The target is a putative hemerythrin-like metal-binding domain-containing protein from Alphaproteobacteria.

Target sequence: MTRLKWKDEYSVGDGEIDRQHQNLFSLIDRLEDHDLDASALAITFDKLDLYVGEHFADEEEKLIACNYDDLDAHIRQHNEFRDWLNTAKESFKSANEANMSIGSNVHDFLRDWLLSHILTADQAYKDWINK

Starting nanobody, numbered sequentially along the chain: EVQLVESGGGLVQPGGSLRLSCTASGMISGILAIGWYRQAPGNQRELAATIIPGNFLFYADSVKGRFTISRDKNTVYLQMNSLKPEDTAVYYCHLRLRRGDREVADYWGQGTQVTVSS

Predicted starting complex, target first:
Amino acid sequence: MTRLKWKDEYSVGDGEIDRQHQNLFSLIDRLEDHDLDASALAITFDKLDLYVGEHFADEEEKLIACNYDDLDAHIRQHNEFRDWLNTAKESFKSANEANMSIGSNVHDFLRDWLLSHILTADQAYKDWINK
Amino acid sequence: EVQLVESGGGLVQPGGSLRLSCTASGMISGILAIGWYRQAPGNQRELAATIIPGNFLFYADSVKGRFTISRDKNTVYLQMNSLKPEDTAVYYCHLRLRRGDREVADYWGQGTQVTVSS
Repeated sequence: MTRLKWKDEYSVGDGEIDRQHQNLFSLIDRLEDHDLDASALAITFDKLDLYVGEHFADEEEKLIACNYDDLDAHIRQHNEFRDWLNTAKESFKSANEANMSIGSNVHDFLRDWLLSHILTADQAYKDWINK
Repeated sequence: EVQLVESGGGLVQPGGSLRLSCTASGMISGILAIGWYRQAPGNQRELAATIIPGNFLFYADSVKGRFTISRDKNTVYLQMNSLKPEDTAVYYCHLRLRRGDREVADYWGQGTQVTVSS
């Protein structure tokens, strides 16, 4: 069992961004549900991809609006994840793969990445967006 | 300056086994995928198996259960069991690297021939 319990320290002080972070963890948690068949797993992966893209865009827009001084470094981390996710989607489509064992490993990897990103890169902008 | 060195191809009877290996050398940083594609004569190059970060293994349906991909650092292996004539192809090592922001590069080996024939 690896579901993330939200903690106050994960907050970046913005209610909308915090809600989006919580929604992302919920989507990631679904990848560990072994009740998913191949079709449901593919749908979950597509939903995650779409939501990540929208979340990064919203977050970057807020950082642009407040002239966050480390914006370029933040975007680079987002793009590293986008590039990984695009490769994963291409590999999934090419393999026509419904490998249920992937769900658990994907869950741990994505949760760890997102949590690390929130606790480091996102905390760094906290005072900028909450001025 | 990235080089991919493949080995392990050859001629084998149906039902036989082969193990391919590929070692990547040079400036290897930011691996997004390492694995194997194959191309039979007259066909498009198609995925056989690949590994992406997080140890996610992807297999084409046609090889699932018969092929096993594994990785040790910059070396990737493909164990091919229960080989069939339709597995006859040139097998290419594939490496995708993240070179910068939204900048990815794909590298290919020269290919190694696998022939499954009675």

Every structure and binding outcome here is computed, and none has been measured.

Q: Binder I52 rests against target W84 and A88, while binder D101 hydrogen-bonds to target N79. Is the I52→L/D101→E mutant predicted to bind more strongly than the starting design, our first reference?

A: No, it is predicted to be about equivalent, so the reference stays. L52 adds target T87, and E101 forms a salt bridge with target R76. Small losses elsewhere may offset these gains.

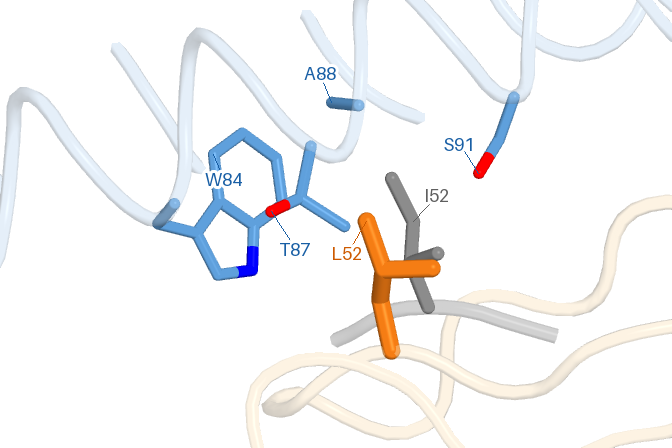
I52→L beside target W84, T87, A88 and S91, with the old side chain gray, the new one orange and target residues blue. Only one of the repeated predictions is pictured each time, with dashes for its possible hydrogen bonds; the description keeps to bonds found in a majority of the models.

Q: In CDR2, binder F56 lies against target W84, I102, N105, V106 and F109. Could F56→P cost the binder some of its modelled grip?

A: No, the predicted grip tightens, and this mutant becomes the reference. P56 touches only target V106, so contacts do not explain the gain. Proline restricts the backbone and may hold the loop in a useful shape.

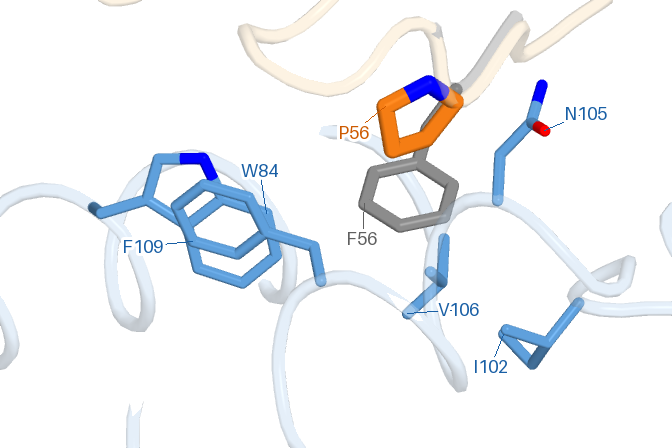
F56→P with target W84, I102, N105, V106 and F109.

Q: Binder P53 touches target W84 and makes a backbone hydrogen bond to it, and binder D101 now meets target R76 and N79. Should I expect P53→K/D101→E to leave binding intact, or change it?

A: Expect it to stay about the same, so neither mutation is kept. K53 preserves the backbone bond, which plausibly needs no particular side chain. E101 pairs with target R76 but loses N79.

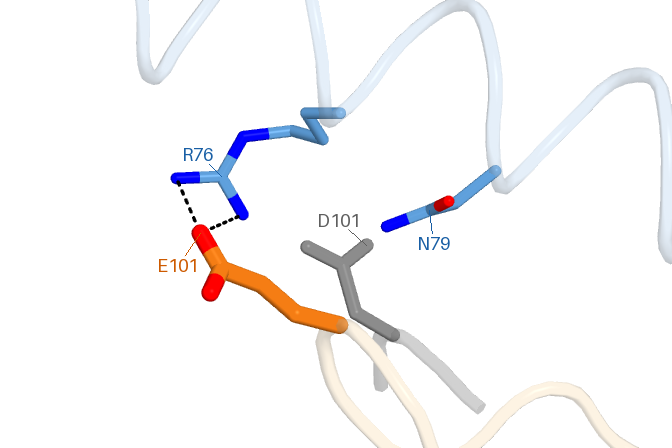
D101→E near target R76 and N79.

Q: With P56 in place, binder I52 contacts target W84 and T87, and binder D101 still meets target R76 and N79. Is I52→L/D101→E a stronger predicted binder in this setting?

A: Yes, it is predicted to be stronger, and both mutations join the reference. L52 reaches target A88 as well, and E101 hydrogen-bonds to target N79. The same pair made little difference alongside F56, so proline may alter how the binder sits. Neither mutation can be credited alone.

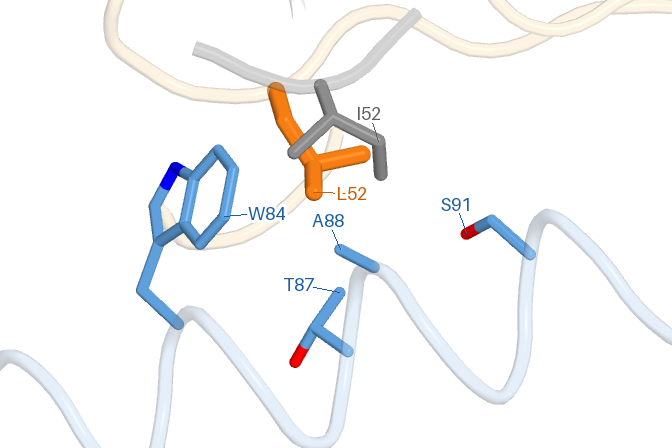
I52→L with target W84, T87, A88 and S91.

Q: Binder P53 bonds to target W84, and binder P56 touches target W84, N105 and V106. In CDR3, R102 lies along target N79 and R82 and forms a salt bridge with D83. Could P53→L/P56→Q/R102→Y loosen the computed grip?

A: Yes, the predicted grip loosens greatly, and the reference stands. L53 keeps its contacts and Q56 trades target V106 for F109, but Y102 only grazes target N79. Losing the charge pair with D83 is a likely cause, perhaps compounded by removing two stiffening prolines.

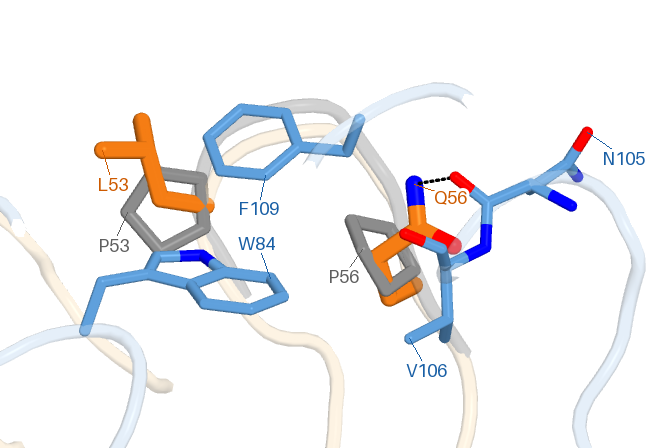
P56→Q and P53→L with target W84, N105, V106 and F109.

Q: Binder L52 sits against target W84, T87 and A88, while binder P56 and R102 hold the contacts just described. Should I expect L52→Y/P56→N/R102→H to preserve binding or change it?

A: Expect a change much for the worse, so the mutant is dropped. It cannot be placed reliably on the target, leaving no new contacts to read. Tyrosine may crowd the helix, and mostly neutral histidine would poorly replace arginine opposite target D83.

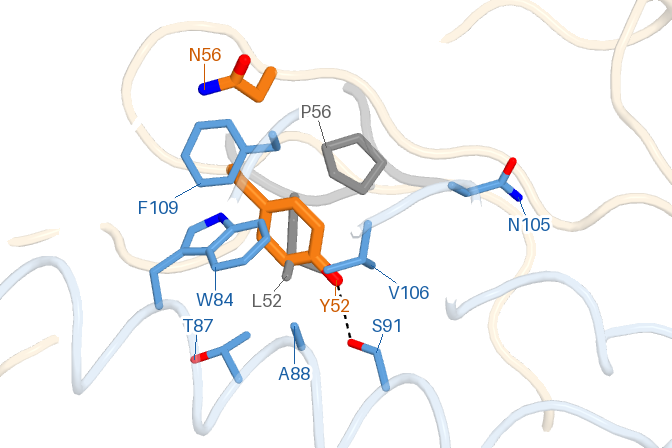
L52→Y and P56→N with target W84, T87, A88, N105 and V106.

Q: Binder Y59 only brushes target A95, whereas binder R98 touches target N79 and forms salt bridges with E80 and D83. Is Y59→W/R98→K predicted to outbind the reference?

A: No, it is modelled as weaker and is set aside. W59 gains contacts with target S101 and G103, but K98 keeps only the bridge to target D83. Arginine's broad charged end probably spans this acidic patch better, although the tryptophan may share the blame.

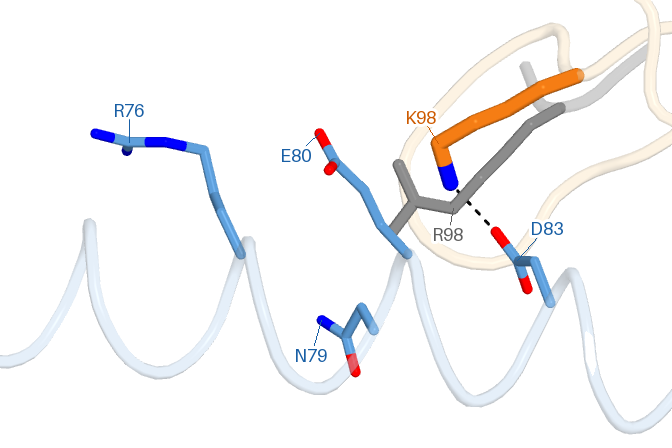
R98→K with target R76, N79, E80 and D83.

Q: In CDR1, binder L32 nestles against target D83, W84 and T87. Could L32→I cost some predicted grip?

A: Yes, the modelled grip loosens, so leucine stays. I32 retains target D83 and T87 but loses W84. The two side chains are equal in size, which suggests that shape matters: branching next to the backbone seems to leave the tryptophan out of reach.

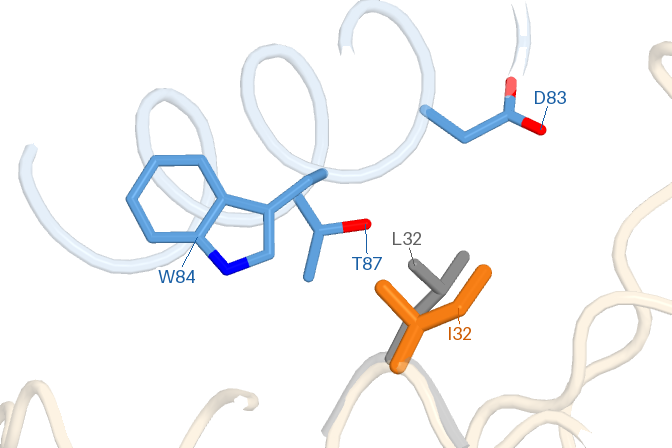
L32→I with target D83, W84 and T87.

Q: Binder L57 has no lasting contact with the target, and binder V104 just skims target D83. Should I expect L57→I/V104→I to leave binding as it is, or shift it?

A: Expect it to remain roughly intact, and the reference is unchanged. I104 settles against target D83, while I57 still finds no partner. Extra hydrocarbon beside a charged residue probably offers little.

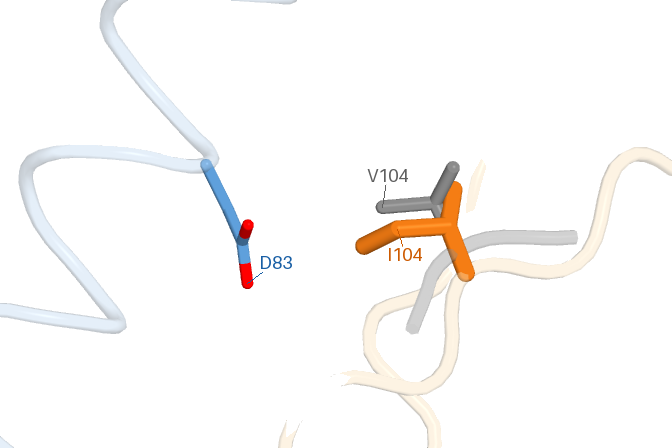
V104→I beside target D83.

Q: Binder P53 bonds to target W84, binder L57 is unengaged, and binder F58 contacts target A88, S91, F92 and V106. Is P53→K/L57→I/F58→L computed to bind more strongly?

A: Yes, it is predicted to be stronger, and all three mutations enter the reference. K53 adds a salt bridge to target E80, I57 makes a backbone hydrogen bond to target N105, and L58 fits against target S91, F92, M100 and I102. The binder's framework also gains contacts with target S94. The smaller leucine may let this face reseat. K53 and I57 each appeared in neutral mutants, which hints at a role for L58 without isolating it.

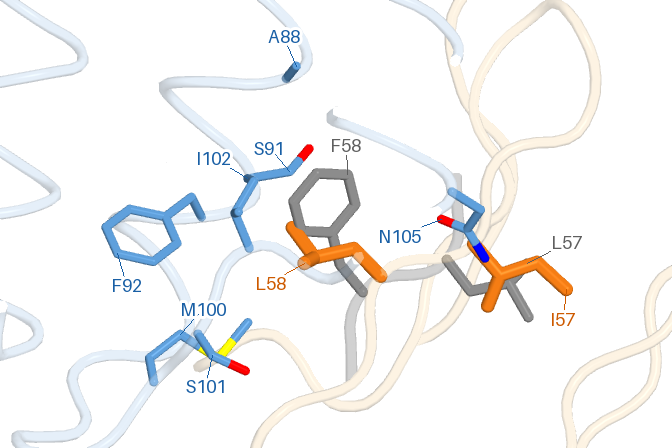
F58→L and L57→I with target S91, F92, M100, I102 and N105.

Q: Binder L32 touches target D83, W84 and T87, binder T50 grazes target S91, and binder V104 now rests on target D83. Could L32→V/T50→I/V104→L weaken the modelled hold?

A: Yes, the predicted hold weakens, and none is kept. I50 and L104 add no contacts, while V32 retains only target T87. The bridge from binder K53 to target E80 also disappears. The shorter side chain at 32 is the likeliest cause, given how isoleucine fared there.

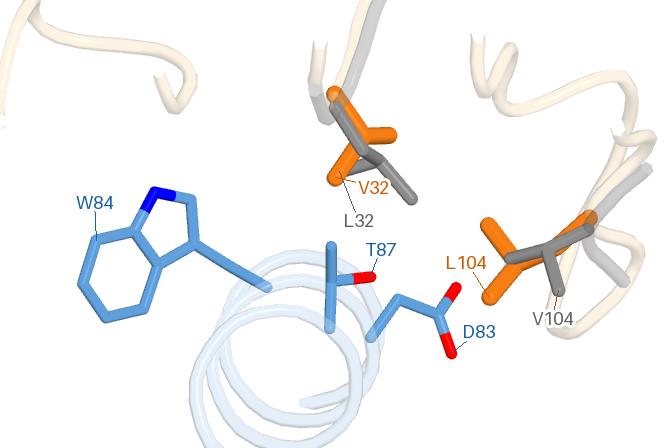
L32→V and V104→L with target D83, W84 and T87.

Q: Binder R96 hydrogen-bonds to target T87 and pairs with E90, while binder R98 touches target E80 and pairs with D83. Should I expect R96→N/R98→H to leave binding intact, or change it?

A: Expect a large change for the worse, so both arginines stay. N96 still hydrogen-bonds to target T87, and H98 does so to target D83, but both salt bridges vanish. Binder E101 loses its contacts too. Hydrogen bonds apparently cannot replace positive charge along this acidic helix.

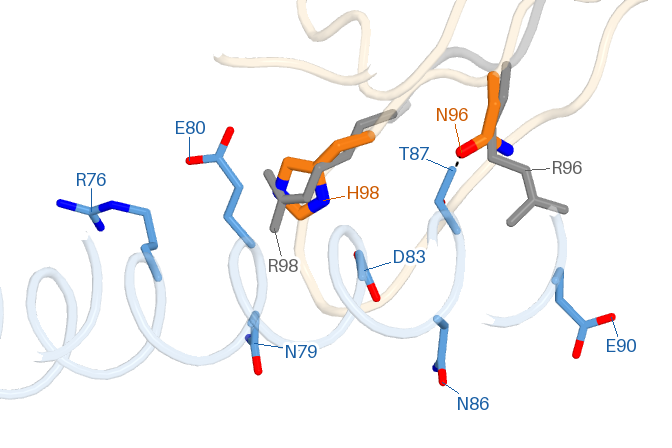
R98→H and R96→N with target E80, D83, T87 and E90.

Q: Binder G54 scarcely reaches target F109, and binder R96 engages target T87 and E90. Is G54→D/R96→A a stronger binder in the predictions?

A: No, it is predicted to be far weaker and is discarded. No dependable bound arrangement emerges. Alanine cannot pair with target E90, and aspartate adds negative charge facing an already acidic partner, so either mutation could contribute.

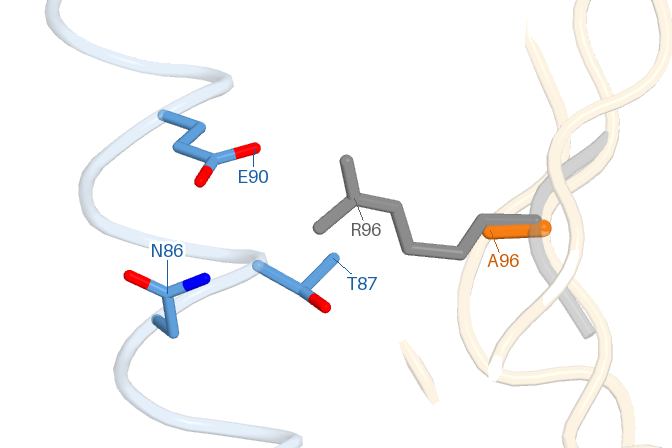
R96→A, laid onto the reference's pose, with target N86, T87 and E90.

Q: Binder P56 contacts target N105, V106 and F109, the backbone of binder I57 bonds to target N105, and binder L97 has no regular target partner. Could P56→V/I57→L/L97→A cost some computed grip?

A: Yes, the predicted grip slackens, and the reference holds. V56 actually adds target W84, L57 keeps the backbone bond, and A97 remains unengaged. However, binder K53 loses target E80, and binder L58 loses target S91 and M100. Removing the proline or trimming position 97 may disturb the loops.

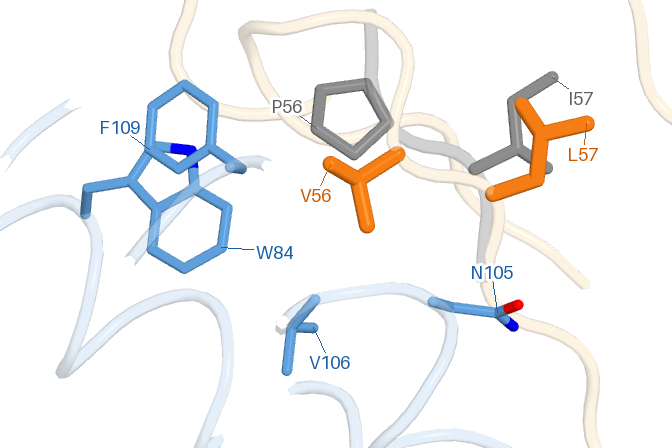
P56→V and I57→L with target W84, N105, V106 and F109.

Q: Binder G54 brushes target F109, binder I57 bonds to target N105, and binder R98 meets target E80 and D83. Should I expect G54→R/I57→T/R98→H to maintain binding or alter it?

A: Expect it to worsen, so the mutant is left behind. R54 leans on target F109, and T57 adds a hydrogen bond to target N105. Yet H98 offers target D83 only a hydrogen bond, and binder L32 and K53 lose contacts. These losses, including the salt bridges at 53 and 98, probably outweigh the additions.

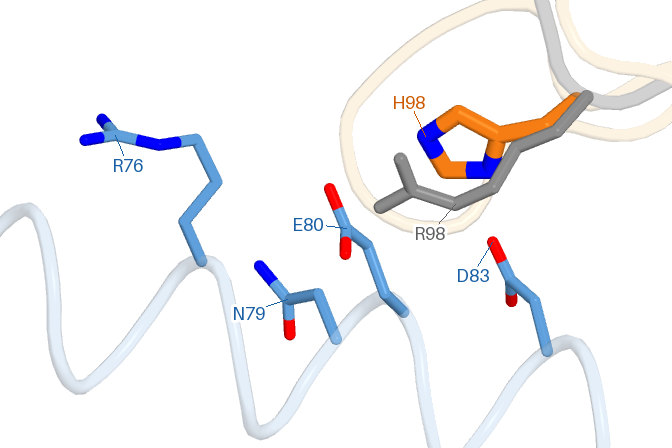
R98→H with target R76, N79, E80 and D83.

Q: Binder I57 bonds through its backbone to target N105, binder L58 sits among target S91, F92, M100 and I102, and binder R96 engages target T87 and E90. Is I57→P/L58→V/R96→D predicted to bind more strongly than the reference?

A: No, it is modelled as far weaker and is not kept. Its placement is too uncertain to assign contacts. D96 could repel target E90, proline lacks a backbone hydrogen to donate, and valine may underfill the hydrophobic patch.

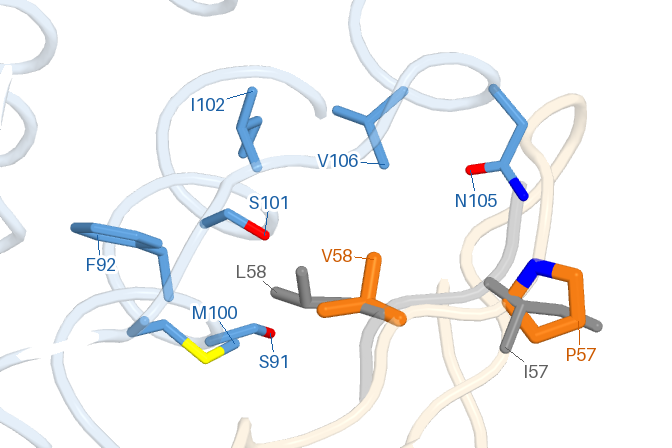
L58→V and I57→P, laid onto the reference's pose, with target S91, F92, M100, I102 and N105.

The best design carries I52→L/P53→K/F56→P/L57→I/F58→L/D101→E. It is predicted to bind far better than the start, with a confidently modelled interface.

Final sequence: EVQLVESGGGLVQPGGSLRLSCTASGMISGILAIGWYRQAPGNQRELAATILKGNPILYADSVKGRFTISRDKNTVYLQMNSLKPEDTAVYYCHLRLRRGEREVADYWGQGTQVTVSS

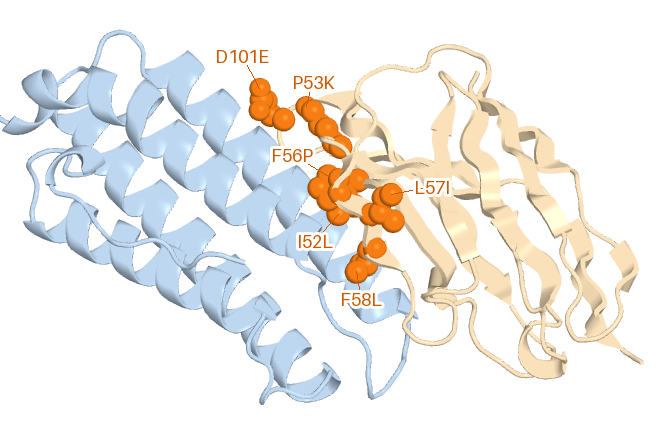
The final complex, with the target pale blue, the binder pale orange and side chains that differ from the start as orange spheres.

The predictions favor positive charge along the target's acidic helix: binder R96 opposite target E90, binder R98 and R102 at target D83, and binder K53 beside target E80. Every mutant replacing one of these arginines fares worse, although each carries other mutations too. At the edge, binder E101 suits target R76 and N79.

On the nonpolar surface, they favor well-fitted leucines: binder L32 and L52 around target W84, and binder L58 against target F92, M100 and I102. Proline is preferred at binder position 56, by target V106 and F109, between the backbone hydrogen bonds that binder positions 53 and 57 make to target W84 and N105. Only the preferences for L32 and P56 rest on single mutations.

The predictions argue against neutralizing or reversing the CDR3 arginines, placing isoleucine or valine at 32, and giving up P56 merely to touch more of the target.